# An antibody Fv against a DUF2282 protein

The starting design is an antibody Fv that sits across strands and a loop of its target, a DUF2282 domain-containing protein from Pseudomonadota. Every structure and outcome here is predicted, and none is measured.

Target: MKPKFAALILGTTFSMAHAGTPVYGVSKDLGEALEKSVSAVEKAAQAHGTCVSTYPSLDTCKEAKGYWQCTAIRANHKGSCANKPSDLDNVIKAAKGLSGPAAKLGL

Starting design: VH: EVQLVESGGGLVQPGGSLRLSCAASGFTFSNYEMNWVRQAPGKGLEWVSWIFPVVDFDYYADSVKGRFTISRDNAKNSLSLQMNSLRDEDTAVYYCARDYEPLQGGGMGVWGQGTTVTVSS VL: DIQMTQSPSSVSASVGDRVTITCRASQGISNKLAWYQQKPGKAPKFLIYAASSLHSGVPSRFSGSGSGTDFTLTISSLQPEDFATYYCLQDLSPPLTFGGGTKVEIK

Numbering runs sequentially along each chain, without an antibody scheme. Target Lys65 forms salt bridges with heavy-chain Glu33 and Asp99 and lies against heavy-chain Trp50 and light-chain Pro94 and Leu96. Heavy-chain Trp50, Phe52, Val54, Val55, Phe57 and Leu103 together cover target Tyr24, Val26, Tyr67 and Gln69. Light-chain Leu92 hydrogen-bonds to target Gly66, backbone to backbone.

Each variant is built on and compared with the working design, the best so far. Mutations carry forward only where stated.

## The aromatic patch and the lysine pocket

Problem 1: What do heavy-chain E33D and F57L do together?

Solution: They are expected to reduce affinity. The shorter aspartate may struggle to reach target Lys65, and leucine lacks the ring that rests on target Tyr67. The variant has no reliable pose, and either mutation could be responsible.

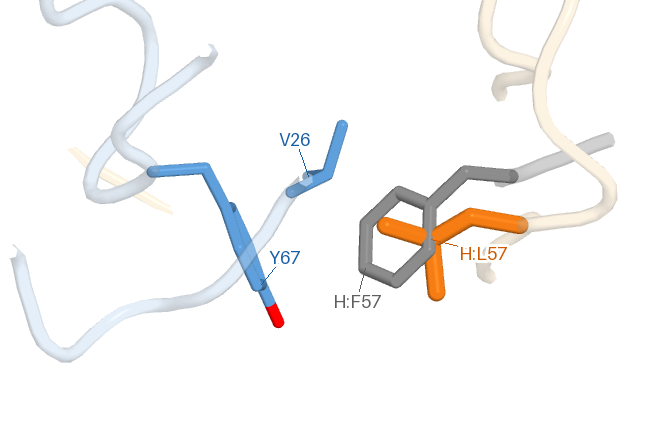
Heavy-chain F57L near target Val26 and Tyr67, with the old side chain gray, the new one orange and target residues blue. Only one of the repeated predictions is pictured each time, with dashes for its possible hydrogen bonds; only those that persist from model to model count as bonds in the text.

Problem 2: How does heavy-chain F57Y fare?

Solution: It is computed to be unfavorable. Tyrosine adds only a hydroxyl to the ring touching target Tyr67. That polar group may be hard to accommodate, though the new contacts are uncertain.

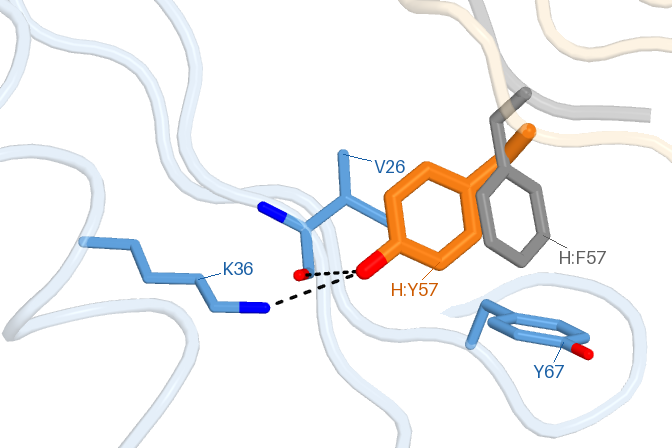
Heavy-chain F57Y with target Val26, Lys36 and Tyr67.

Problem 3: What follows from heavy-chain F52Q with light-chain L96E?

Solution: The variant is a poorer predicted binder. It gives up a ring against target Val26, Tyr67 and Gln69, and a nonpolar contact with target Lys65. Glutamate could in principle pair with that lysine, but no dependable pose supports this.

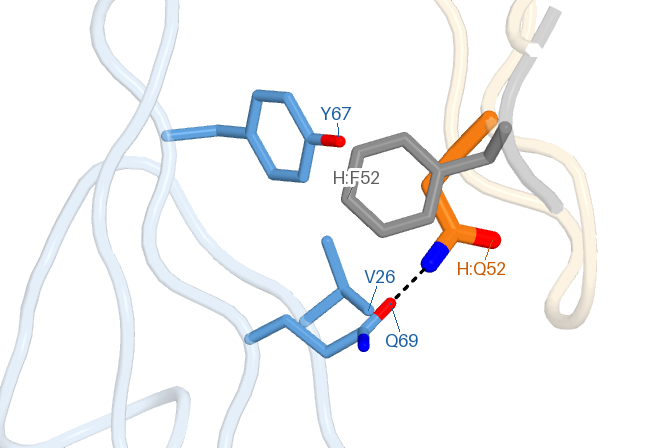
Heavy-chain F52Q beside target Val26, Tyr67 and Gln69.

Problem 4: What is the effect of heavy-chain W50D?

Solution: This variant is predicted to bind more weakly. Tryptophan lies against both target Lys65 and Tyr67, a surface that a small acid probably cannot cover. Where the aspartate sits is unresolved.

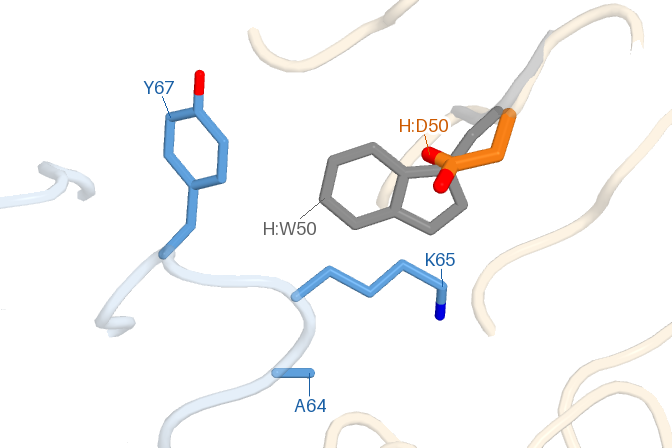
Heavy-chain W50D, overlaid on the earlier pose, with target Ala64, Lys65 and Tyr67.

Problem 5: What happens with heavy-chain F57T and D99L?

Solution: The pair is computed to be unfavorable. It removes a ring from beside target Tyr67 and an acid from beside target Lys65. Either loss could matter, and no clear pose emerges.

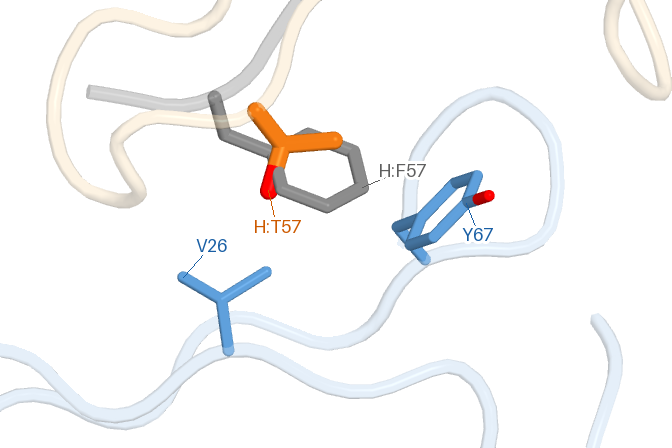
Heavy-chain F57T, overlaid on the earlier pose, with target Val26 and Tyr67.

Problem 6: How does light-chain K32M compare?

Solution: It is expected to reduce affinity. The original lysine has no consistent target contact and the variant cannot be placed reliably, so contacts do not explain the result.

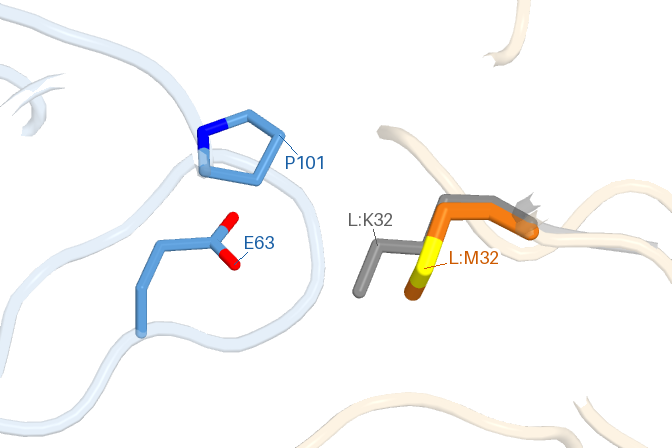
Light-chain K32M, overlaid on the earlier pose, with target Glu63 and Pro101.

Problem 7: What comes of heavy-chain V55L with light-chain L96Y?

Solution: Together they give a poorer predicted binder. The valine touches target Tyr24 and Val26, and the original leucine touches target Lys65. Both replacements are larger and may crowd these sites, although their placement is uncertain.

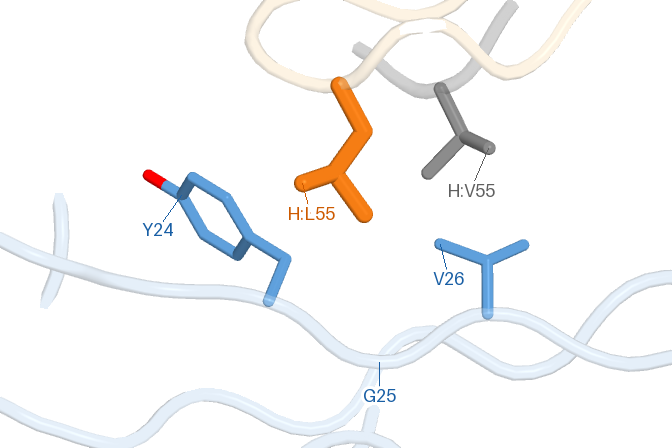
Heavy-chain V55L beside target Tyr24, Gly25 and Val26.

Problem 8: What do heavy-chain N35E and F57V do?

Solution: Predicted affinity is about unchanged, and neither is kept. Where asparagine only grazes target Lys65, glutamate forms a salt bridge, and light-chain Asp91 gains one too. Valine still touches target Tyr67. The new bridges may offset a smaller packing surface, or simply add little.

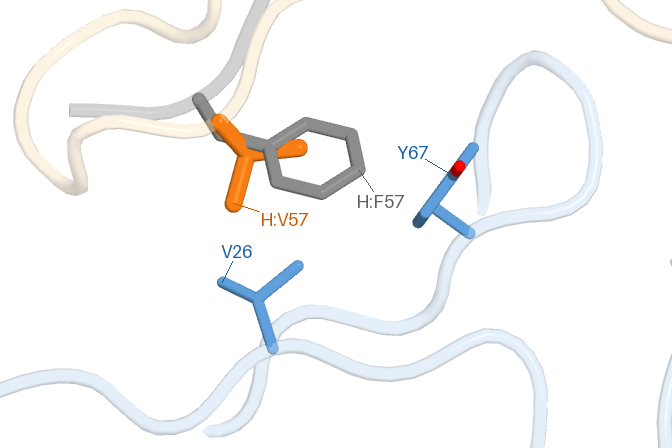
Heavy-chain F57V with target Val26 and Tyr67.

## The strand face and the heavy-chain loops

Problem 9: How does heavy-chain F52H fare?

Solution: The variant is predicted to bind far more tightly and becomes the working design. Histidine keeps the packing against target Val26 and Tyr67 and adds a hydrogen bond to target Gln69. A ring with polar nitrogens seems to suit this boundary between nonpolar and polar surface. The pose also shifts: heavy-chain Tyr59 hydrogen-bonds to the backbone of target Lys65, light-chain Asp91 pairs with its charge, and light-chain Pro94 leaves target Tyr67.

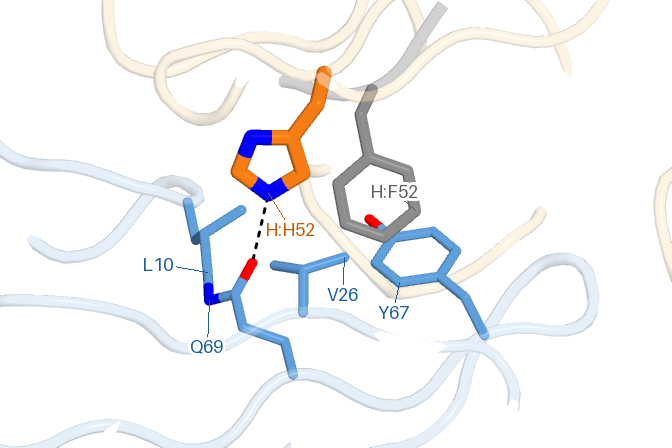
Heavy-chain F52H among target Val26, Tyr67 and Gln69.

Problem 10: What follows from heavy-chain L103T with light-chain D91E?

Solution: The pair is expected to enhance affinity, and both carry forward. The leucine touches target Lys62, Ala64, Tyr67 and Gln69, whereas threonine keeps only Lys62, and the light-chain acid loses its bridge to target Lys65. The gain may instead come from a shifted pose, in which heavy-chain Tyr100 packs against and hydrogen-bonds to that lysine, and heavy-chain Tyr59 bonds to the backbone of target Tyr67.

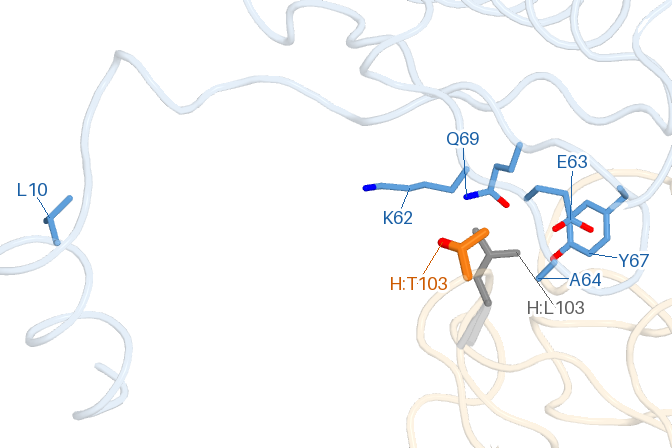
Heavy-chain L103T with target Lys62, Ala64, Tyr67 and Gln69.

Problem 11: What happens with heavy-chain E33V and light-chain S30L?

Solution: The combination is computed to be strongly unfavorable. Valine can make neither glutamate's salt bridge to target Lys65 nor its hydrogen bond to target Tyr67, and heavy-chain Tyr59 loses its bonds to the target backbone. New contacts, including the leucine on target Pro101 and a bridge from light-chain Lys32 to target Glu63, apparently cannot compensate.

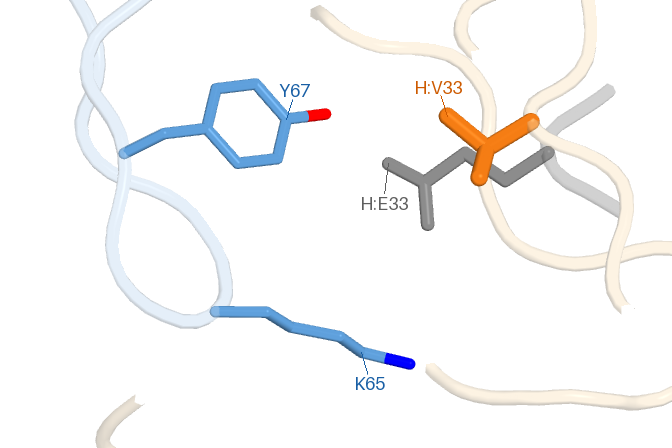
Heavy-chain E33V beside target Lys65 and Tyr67.

Problem 12: How do heavy-chain T103Q and light-chain P94Y compare?

Solution: They yield a much poorer predicted binder. Glutamine adds a bond to the backbone of target Lys62, tyrosine contacts target Lys65 and Tyr67, and light-chain Glu91 bridges to Lys65. However, heavy-chain Glu33 loses its bridge to that lysine, heavy-chain Trp50 no longer packs against it, and heavy-chain Val54 leaves target Tyr24. The local gains seem to displace more valuable contacts.

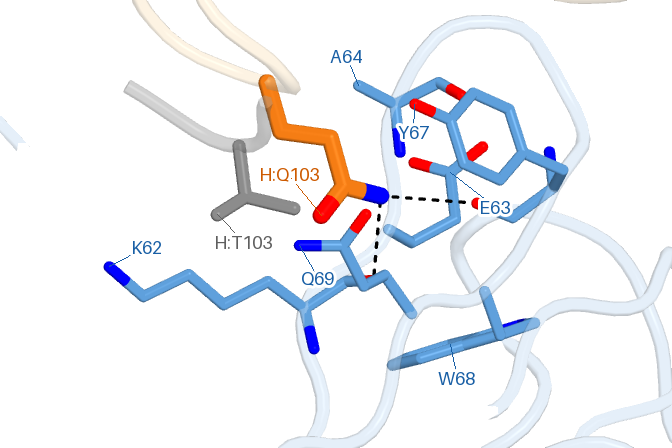
Heavy-chain T103Q with target Lys62, Ala64, Tyr67 and Gln69.

Problem 13: What do heavy-chain F57A and Y59Q do?

Solution: They are expected to reduce affinity sharply. The original rings together cover target Val26, Ser27, Lys28 and Tyr67, and the tyrosine bonds to the target backbone. Losing both probably strips away much of this packing, though no trustworthy pose shows it.

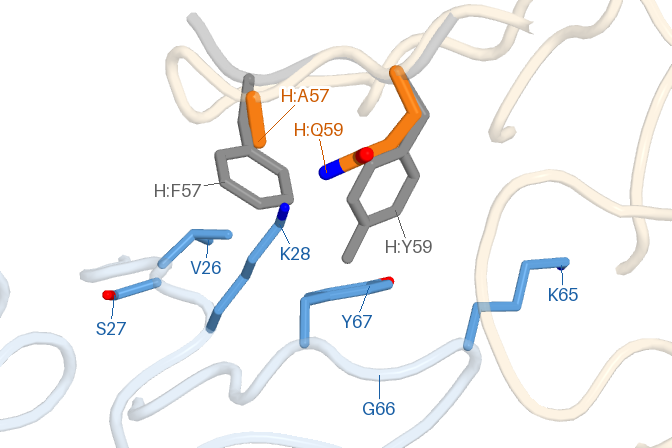
Heavy-chain F57A and Y59Q, overlaid on the earlier pose, with target Val26, Ser27, Lys28, Lys65 and Tyr67.

Problem 14: What is the effect of heavy-chain V55W?

Solution: This variant is predicted to bind far more weakly. Its pose is unsettled, but tryptophan is plausibly too bulky for valine's place against target Tyr24 and Val26. That reading also fits the earlier variant containing heavy-chain V55L.

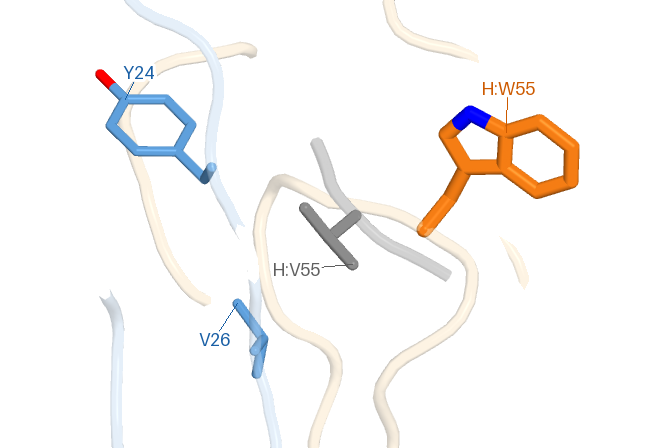
Heavy-chain V55W, overlaid on the earlier pose, with target Tyr24 and Val26.

## The target loop and its neighbors

Problem 15: What comes of light-chain L92Y and P94I?

Solution: The variant is a better predicted binder and becomes the working design. Tyrosine retains the backbone bond to target Gly66 and the contact with target Pro101, though not with target Lys104. Isoleucine packs against target Lys65, which proline scarcely reaches, and its backbone hydrogen-bonds to target Lys28 and the Lys65 backbone. Proline lacks a backbone NH, so replacing it may help, but neither mutation is tested alone. Meanwhile heavy-chain Thr103 reaches target Ala64, and heavy-chain Tyr59 loses its bonds to the target backbone.

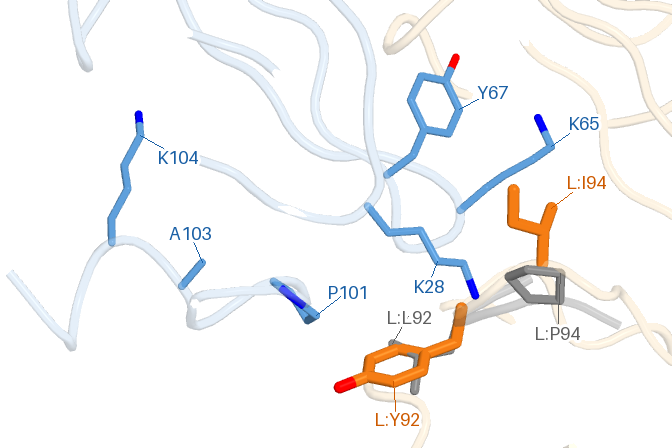
Light-chain L92Y and P94I with target Lys28, Lys65, Pro101 and Lys104.

Problem 16: How does heavy-chain Y100F with light-chain I94N fare?

Solution: It is computed to be highly unfavorable. Phenylalanine lacks the hydroxyl that bonds to target Lys65 and makes no lasting target contact. Asparagine bonds to that lysine's backbone but loses isoleucine's packing, and heavy-chain Trp50 also parts from the lysine. A less enclosed lysine is a plausible cause.

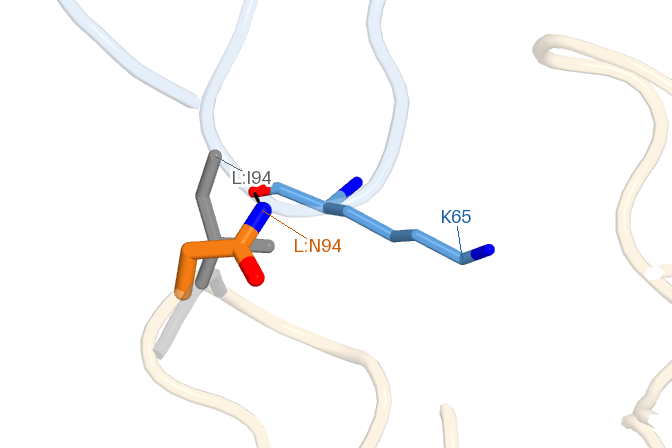
Light-chain I94N beside target Lys65, with the old binder overlaid on the new pose.

Problem 17: What happens with heavy-chain H52Y and light-chain I94G?

Solution: The variant is predicted to bind much more weakly. Tyrosine may be too long to reproduce histidine's bond to target Gln69, while glycine offers no side chain to target Lys65. Without a reliable pose, both explanations remain tentative.

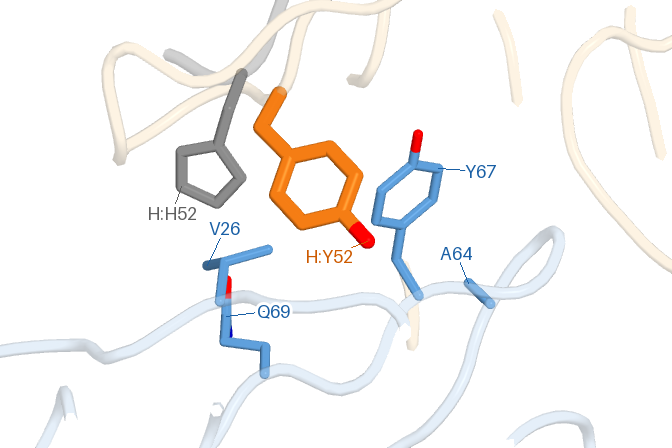
Heavy-chain H52Y among target Val26, Ala64, Tyr67 and Gln69.

## The whole interface

The best design overall is variant 15, carrying heavy-chain F52H and L103T and light-chain D91E, L92Y and P94I. It is predicted to bind far more tightly than the start, with a confidently modelled interface.

Final design: VH: EVQLVESGGGLVQPGGSLRLSCAASGFTFSNYEMNWVRQAPGKGLEWVSWIHPVVDFDYYADSVKGRFTISRDNAKNSLSLQMNSLRDEDTAVYYCARDYEPTQGGGMGVWGQGTTVTVSS VL: DIQMTQSPSSVSASVGDRVTITCRASQGISNKLAWYQQKPGKAPKFLIYAASSLHSGVPSRFSGSGSGTDFTLTISSLQPEDFATYYCLQEYSIPLTFGGGTKVEIK

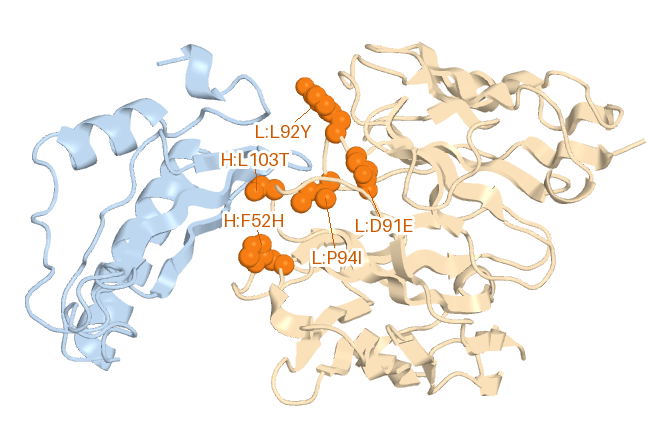
The final complex, with the target pale blue, the binder pale orange and side chains that differ from the start as orange spheres.

The predictions favor enclosing target Lys65. Acids at heavy-chain positions 33 and 99 meet its charge, heavy-chain Tyr100 supplies a hydrogen bond, and heavy-chain Trp50 and light-chain Ile94 and Leu96 provide nonpolar walls. The backbone at light-chain positions 92 and 94 pairs with the target loop.

On the strands, they favor a small polar ring at heavy-chain position 52 facing target Gln69, compact valines at heavy-chain 54 and 55 against target Tyr24, and a nonpolar side chain at heavy-chain 57 on target Tyr67. They disfavor bulk at heavy-chain 55, tyrosine at 57, a small acid at 50, and new contacts gained at the expense of the heavy-chain ones around target Lys65.